# Fitting a minibinder to a bacterial toxin

How can a small protein cover greasy side chains while satisfying the charges around them? That is the problem at this site on the toxin component of a bacterial toxin-antitoxin system, where aromatic rings lie among lysines, arginines and acids.

The target sequence: MRLKILADESVDFRIVTNLMNEGFEVISVLKEYQGIQDREVLELAHRFEALLLTEDKDFGEWVFAHKFRQTSVIFLRYYASEIEHIRRSVIKVLREHNVSLYGKFVVVTVKKIRIREIL

The starting binder, 69 residues long: QNLLDRNLTPEEREEAIAYIREVMRANGYSEEQIEEFIAFAKSVAKKRGGANGPDIFIIMLQWDDYLDQ

Predicted starting complex, target first:
Amino acid sequence: MRLKILADESVDFRIVTNLMNEGFEVISVLKEYQGIQDREVLELAHRFEALLLTEDKDFGEWVFAHKFRQTSVIFLRYYASEIEHIRRSVIKVLREHNVSLYGKFVVVTVKKIRIREIL
Amino acid sequence: QNLLDRNLTPEEREEAIAYIREVMRANGYSEEQIEEFIAFAKSVAKKRGGANGPDIFIIMLQWDDYLDQ
Repeated sequence: MRLKILADESVDFRIVTNLMNEGFEVISVLKEYQGIQDREVLELAHRFEALLLTEDKDFGEWVFAHKFRQTSVIFLRYYASEIEHIRRSVIKVLREHNVSLYGKFVVVTVKKIRIREIL
Repeated sequence: QNLLDRNLTPEEREEAIAYIREVMRANGYSEEQIEEFIAFAKSVAKKRGGANGPDIFIIMLQWDDYLDQ
């Protein structure tokens, strides 16, 4: 099984492009499903069996406050000046963990990567 | 309007807290650490003057910052 990544509209497109250039299968909401609501993004991630890549904290609230347990999430938290570091951190976590990221909520910063199981 | 634009009821908040406790146990936190997190969350809510409870994910992110000190 290979990773599928659904990139939310919030993700800096340079990160999306970099992942595609590195050979990852990435579906861009911005390019293919522009304007859909957060719930629809979650439903697409579930339908595609994809990891949701996002910079929008609202998806964290969906998972932890509203029990959307079906979606695996990679949440990016960084300042604009850190774009070069964060793009490498994303690639690192994807390559090191691969399919083990399904069922996880991952918080990626320049300092640390935290991986939590979603029950 | 989606579900996120709605404040949690007291019952929904307790269910979210119960879920967070369960997640923390699954991720290796001790009961003492879990109670420390809950106390931290209450402190953040009081500081913000929250009526219905905190943004749980934001609190988790602030907790992560605390742990990374």

All structures are computed, and each outcome reflects how a model rates the interface, with nothing measured. Swaps are always in the binder, and each mutant is built from and compared with the running best, initially the starting design.

## 1. Positions 27 and 68

Do lysine in place of Asn27 and tyrosine in place of Asp68 reduce predicted affinity? Yes, sharply. Asn27, in the binder's first helix, hydrogen-bonds to the backbone of target Glu117. Asp68, in its third helix, pairs with target Lys112 and Arg114. The mutant cannot be placed reliably, perhaps because it adds positive charge and removes an acid beside basic residues.

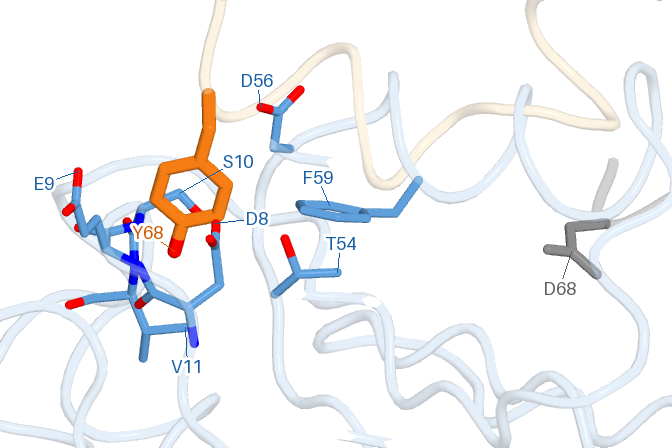
Tyrosine in place of Asp68, overlaid on the earlier pose near target Asp8, Glu9 and Asp56, with the old side chain gray, the new orange and target residues blue. Here and below, any dashes link polar atoms that lie close in one sampled model; the description keeps to bonds found in a majority of the models.

## 2. Positions 22 and 27

With aspartates in place of Glu22 and Asn27, does predicted binding rise, fall or hold? It falls steeply. Glu22 only grazes target Leu119, while Asn27 lies against target Arg116 and bonds to Glu117's backbone. No dependable pose emerges, though aspartate's inability to donate a side-chain hydrogen bond may matter at 27.

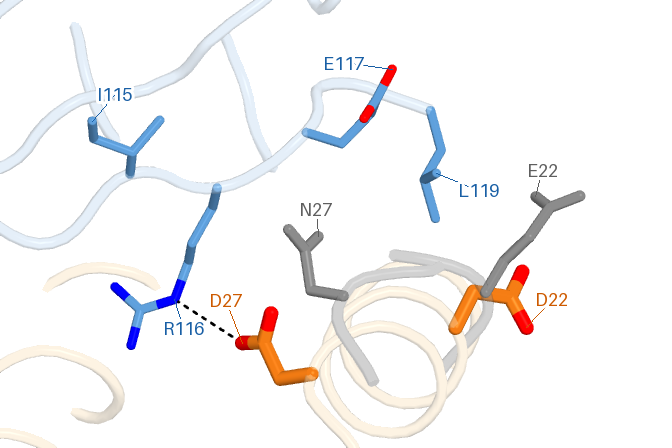
Aspartates in place of Glu22 and Asn27, with target Arg116, Glu117 and Leu119.

## 3. Positions 26, 55 and 58

Would you expect isoleucine in place of Ala26, tyrosine in place of Asp55 and proline in place of Ile58 to help? Yes, they are predicted to help. Ile26 reaches target Glu117 as well as Leu119. Loop residue Tyr55 rests against target Glu61, probably relieving the aspartate's repulsion, while Pro58 loosens contact with target Lys57. The swaps share the credit and enter the running best.

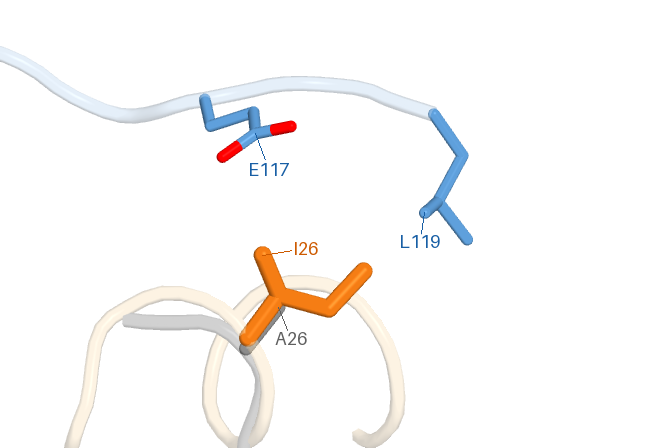
Isoleucine in place of Ala26, with target Glu117 and Leu119.

## 4. Positions 57 and 65

Does the binder do better with glutamate in place of Phe57 and tyrosine in place of Asp65? No, it is predicted to bind far worse. Phe57 nestles among target Phe64, Phe75 and Phe105, and Asp65 pairs with target Arg77. The mutant's placement is uncertain, but burying an acid among rings and removing a salt bridge could both be costly.

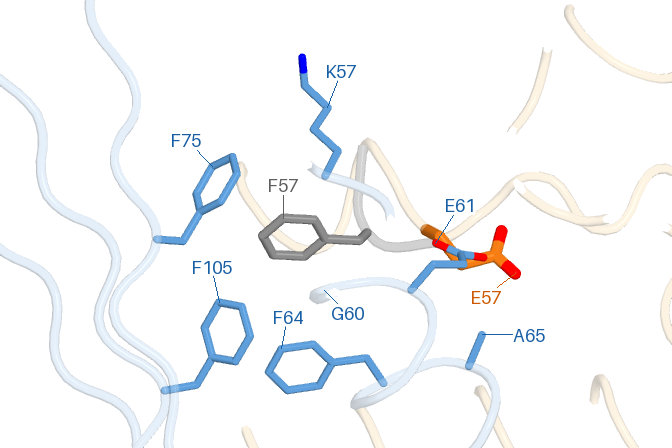
Glutamate in place of Phe57, overlaid on the earlier pose, with target Phe64, Phe75 and Phe105.

## 5. Positions 19, 27 and 58

Is a mutant with asparagine in place of Tyr19, glutamine in place of Asn27 and alanine in place of Pro58 worse than the running best? Yes, predicted binding is weaker. Asn19 trades ring packing for hydrogen bonds to target Arg69 and the backbone of Val63 and Phe64. Gln27 keeps asparagine's contacts, and Ala58 makes a backbone bond to target Glu61. These contacts do not explain the decline.

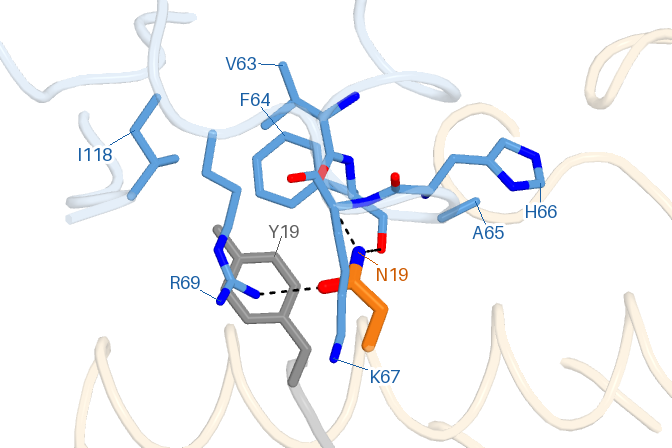
Asparagine in place of Tyr19, with target Val63, Phe64 and Arg69.

## 6. Positions 19, 58 and 61

Do arginine in place of Tyr19, valine in place of Pro58 and phenylalanine in place of Leu61 reduce predicted affinity? Yes, greatly. Arg19 brings like charge beside target Arg69. The binder shifts: Val58 takes over Leu61's contacts with target Phe75 and Arg77, and Phe61 moves to target Phe64, Phe105 and Arg116. Repulsion and extra bulk may both contribute.

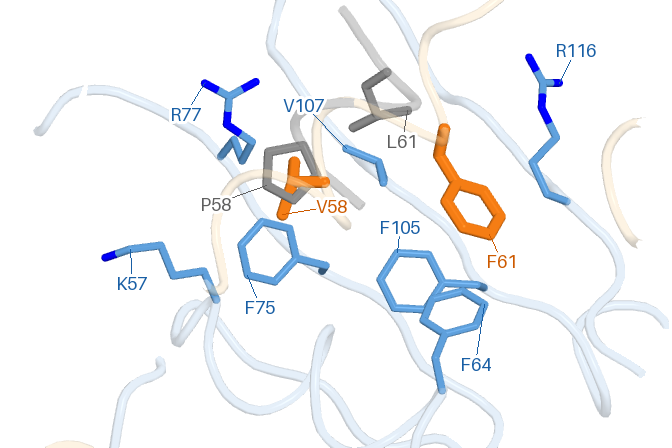
Phenylalanine in place of Leu61 and valine in place of Pro58 near target Phe64, Phe75 and Arg77, with the old binder overlaid on the new pose.

## 7. Positions 8, 15 and 65

How does predicted binding respond to asparagine in place of Leu8, arginine in place of Glu15 and lysine in place of Asp65? It drops markedly, with no trustworthy pose. Loop residue Leu8 ordinarily touches target Ala65 and His66. Glu15 sits near target Lys67 and Asp65 pairs with target Arg77, so both charge reversals plausibly create repulsion.

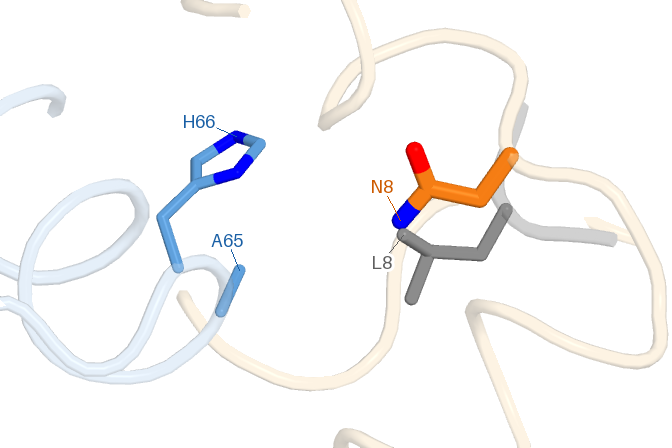
Asparagine in place of Leu8, with target Ala65 and His66.

## 8. Positions 4 and 19

Should arginine in place of Leu4 and glutamate in place of Tyr19 help the binder engage? No, they are predicted to hinder it severely. Leu4 lies against target Asp58, Glu61 and Trp62, and Tyr19 against target Phe64, Lys67 and Arg69. Charged replacements may cover these surfaces poorly, but the mutant's pose is too uncertain to say.

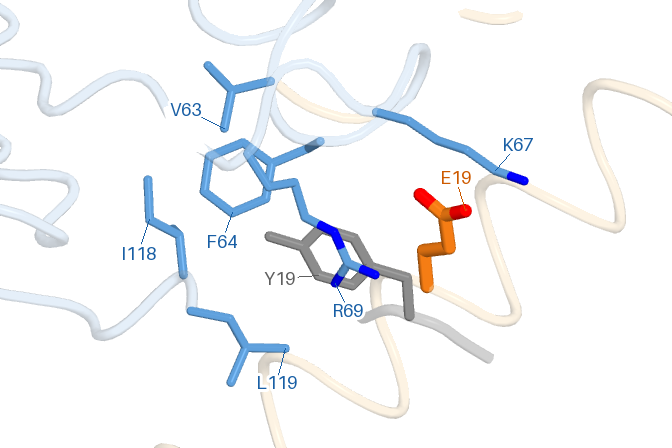
Glutamate in place of Tyr19, with target Phe64, Lys67 and Arg69.

## 9. Positions 15, 16 and 61

Is binding better with aspartate in place of Glu15, phenylalanine in place of Ala16 and isoleucine in place of Leu61? No, it is modelled as much worse. Asp15 pairs with target Arg69 and Phe16 reaches target Phe64, but Ile61 loses target Lys57 and Val107. Backbone bonds from binder Ile56 and Phe57 to target Glu61 also vanish, which may outweigh the gains.

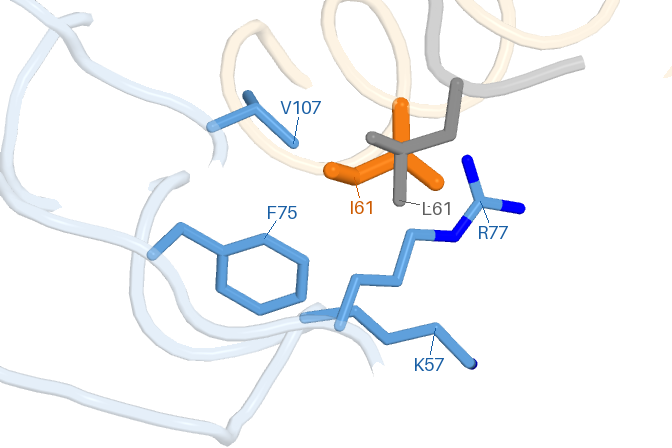
Isoleucine in place of Leu61, with target Lys57, Phe75, Arg77 and Val107.

## 10. Positions 26 and 65

Is a mutant with leucine in place of Ile26 and glutamate in place of Asp65 worse at binding? No, the predictions are comparable. Leu26 still touches target Glu117 and Leu119, and Glu65 still pairs with target Arg77. Preserving the chemistry seems sufficient here, and the running best is unchanged.

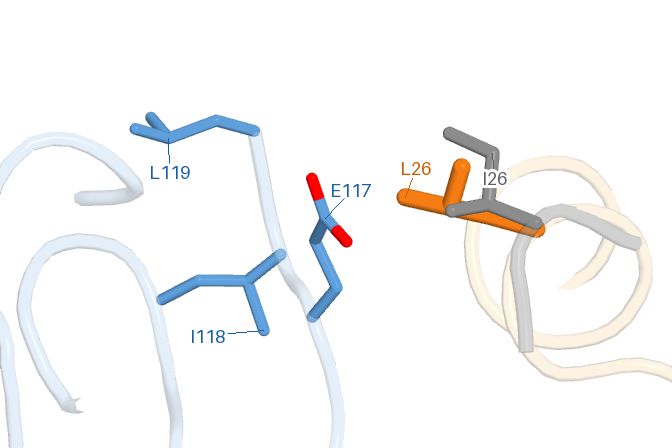
Leucine in place of Ile26, with target Glu117 and Leu119.

## 11. Positions 3 and 19

Do tryptophan in place of Leu3 and glutamate in place of Tyr19 lower predicted affinity? Yes, by a wide margin. Glu19 gives up target Phe64 for a salt bridge to Arg69. Trp3 only brushes target Trp62, and neighboring Leu4 loses its hold on the target. A new ion pair apparently cannot make up for the lost packing.

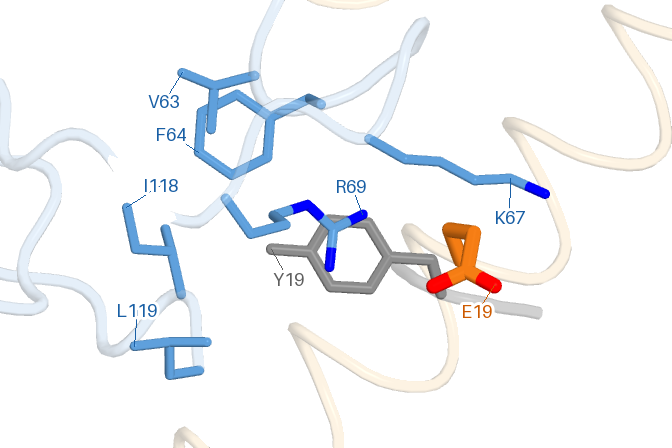
Glutamate in place of Tyr19, with target Phe64, Lys67 and Arg69.

## 12. Positions 16, 29 and 65

With valine in place of Ala16, valine in place of Tyr29 and methionine in place of Asp65, is predicted binding increased, decreased or unchanged? It is decreased. The binder shifts, with Val16 meeting target Trp62 and Phe64 instead of Ala65. Val29 loses tyrosine's light touch on target Arg114 and Arg116. Uncharged Met65 cannot keep the salt bridge to target Arg77, a likely cost.

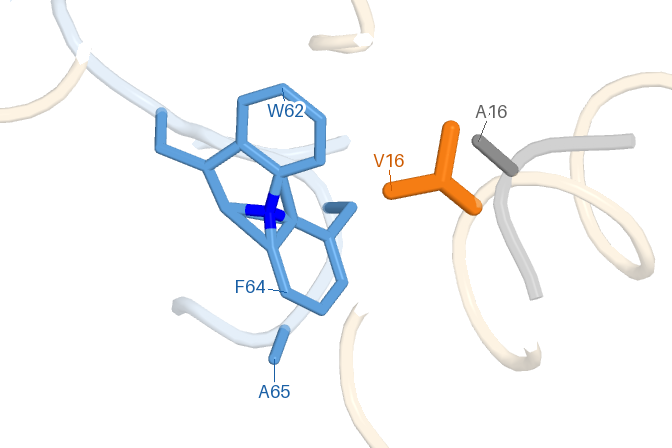
Valine in place of Ala16, with target Trp62, Phe64 and Ala65.

## 13. Positions 57 and 64

Would you expect threonine in place of Phe57 and tyrosine in place of Asp64 to help? No, predicted binding suffers badly, and no convincing pose results. Threonine is probably too small to replace a ring among the target's phenylalanines, and tyrosine cannot reproduce Asp64's salt bridges to target Arg114 and Arg116.

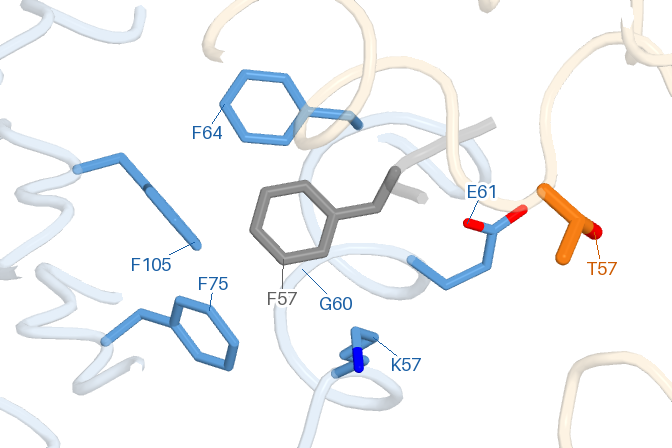
Threonine in place of Phe57, overlaid on the earlier pose, with target Phe64, Phe75 and Phe105.

## 14. Positions 19, 53 and 54

Does the binder do better with asparagine in place of Tyr19, tyrosine in place of Gly53 and glycine in place of Pro54? Yes, predicted binding improves, and all three swaps join the running best. Asn19 again replaces ring packing with hydrogen bonds to target Val63, Phe64 and Arg69, and binder Glu22 gains a salt bridge to that arginine. In the loop, Tyr53 makes no lasting contact and Gly54 skims target Glu61. Asn19 also appears in the weaker mutant 5, so its companions evidently matter.

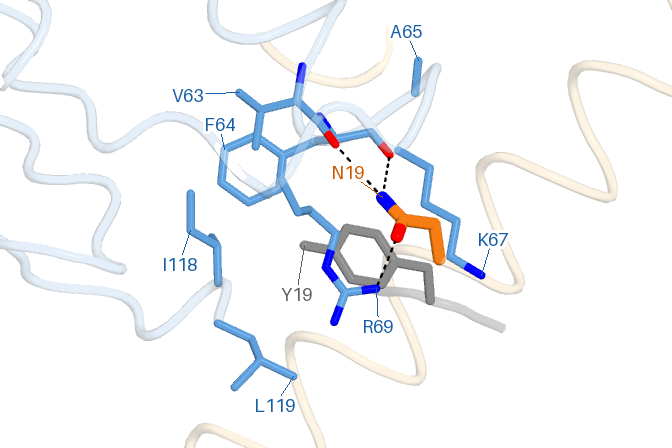
Asparagine in place of Tyr19, with target Val63, Phe64, Lys67 and Arg69.

## 15. Positions 22, 57 and 58

Is a mutant with aspartate in place of Glu22, arginine in place of Phe57 and alanine in place of Pro58 worse than the running best? Yes, far worse in the prediction. Asp22 still pairs with target Arg69, but the binder shifts and Ala58 makes no stable contact. Arg57 leaves the target's phenylalanines to pair with its Asp58 and Glu61, probably a poor exchange for nonpolar burial.

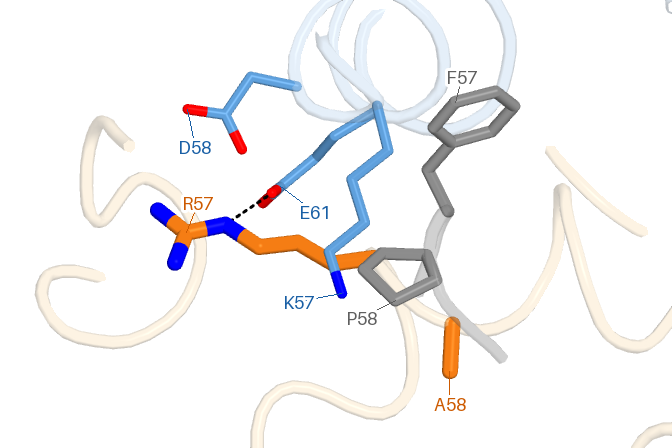
Arginine in place of Phe57 and alanine in place of Pro58 near target Lys57, Asp58 and Glu61, with the old binder overlaid on the new pose.

## 16. Positions 2, 27 and 58

Do arginine in place of Asn2, valine in place of Asn27 and aspartate in place of Pro58 reduce predicted affinity? Yes, substantially. Binder Asp58 pairs with target Lys57, but Val27 cannot keep asparagine's bond to the backbone of target Glu117. Arg2 finds no steady partner, and nearby Leu3 and Leu4 lose packing. The losses seem to dominate.

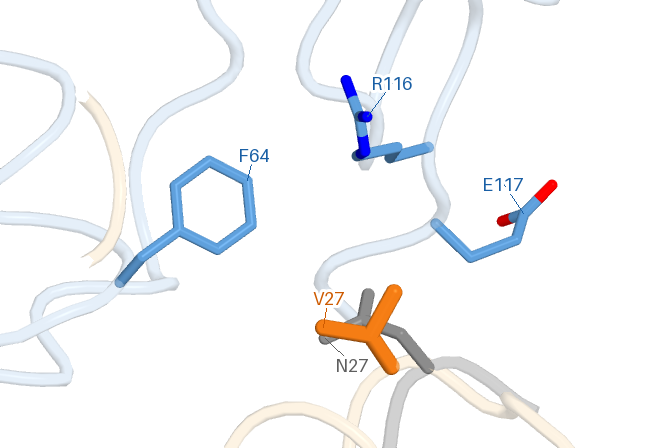
Valine in place of Asn27 near target Phe64, Arg116 and Glu117, with the old binder overlaid on the new pose.

## 17. Positions 22 and 58

Which way does predicted binding move with leucine in place of Glu22 and glycine in place of Pro58? It moves far down, leaving no reliable pose. Leucine cannot form Glu22's salt bridge to target Arg69. Pro58 has only slight contact with the target, so glycine might act by making the third helix more flexible.

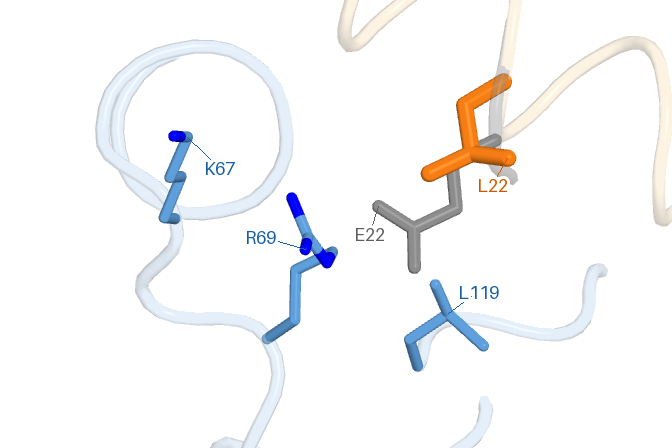
Leucine in place of Glu22, with target Lys67, Arg69 and Leu119.

## 18. Positions 8 and 27

Should serine in place of Leu8 and tyrosine in place of Asn27 help engagement? No, the model expects a large setback. Tyr27 reaches target Phe64 but forfeits the bond to Glu117's backbone. Ser8 loses a faint contact with target His66, and binder Leu3 and Leu4 again lose packing. Either region could be responsible.

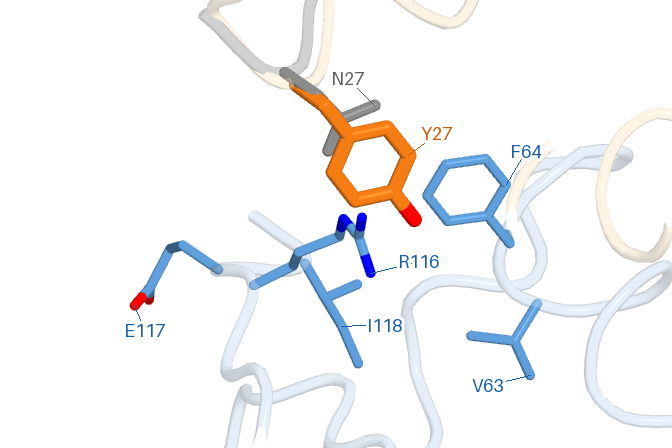
Tyrosine in place of Asn27 near target Phe64, Arg116 and Glu117, with the old binder overlaid on the new pose.

## 19. Positions 57 and 67

Is binding better with tyrosine in place of Phe57 and lysine in place of Leu67? Yes, it is predicted to be better, and both swaps are kept. Tyr57 stays among target Phe64, Phe75 and Phe105, losing Val107 but adding packing against Glu61. Binder Tyr29 gains a hydrogen bond to target Arg116. Neither residue at binder position 67 holds a contact. Retaining the ring probably preserves the fit, though neither swap is tested alone.

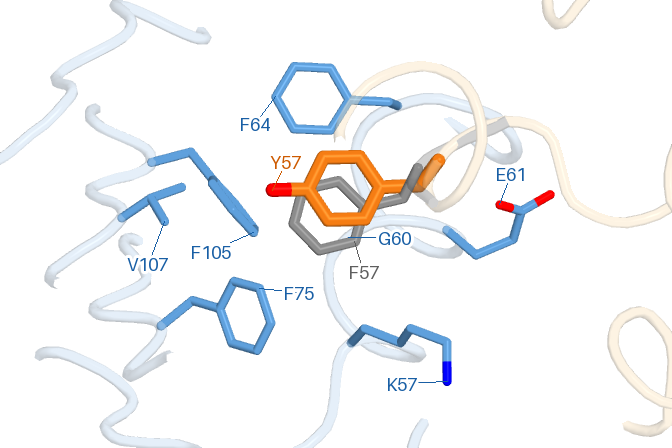
Tyrosine in place of Phe57, with target Glu61, Phe64, Phe75 and Phe105.

## What this target wants

Mutant 19 is the best overall, with a confidently modelled interface and predicted binding far better than the start. It carries the swaps from mutants 3, 14 and 19.

Its sequence: QNLLDRNLTPEEREEAIANIREVMRINGYSEEQIEEFIAFAKSVAKKRGGANYGYIYPIMLQWDDYKDQ

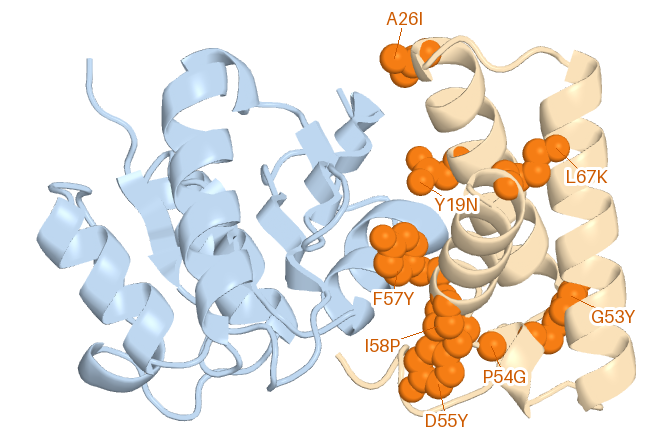
The final complex, with the target pale blue, the binder pale orange and side chains that differ from the start as orange spheres.

Because swaps come in groups, these preferences are inferences. The predictions favor an aromatic ring at binder position 57 among the target's phenylalanines, with leucine at 61 against target Phe75 and Arg77. They favor acids at binder positions 64, 65 and 68, facing target Arg77, Lys112, Arg114 and Arg116, with either acid serving at 65.

Along the binder's first helix, they favor Asn19 and Asn27 bonding to target backbone, Glu22 paired with target Arg69, and isoleucine or leucine at 26. Elsewhere, the best design keeps Leu3 and Leu4 against target Trp62, uncharged Tyr55 beside target Glu61, and Pro58.

The predictions argue against charged or small residues at binder position 57, positive charges facing the target's basic residues, and new salt bridges bought at the expense of existing packing or backbone hydrogen bonds.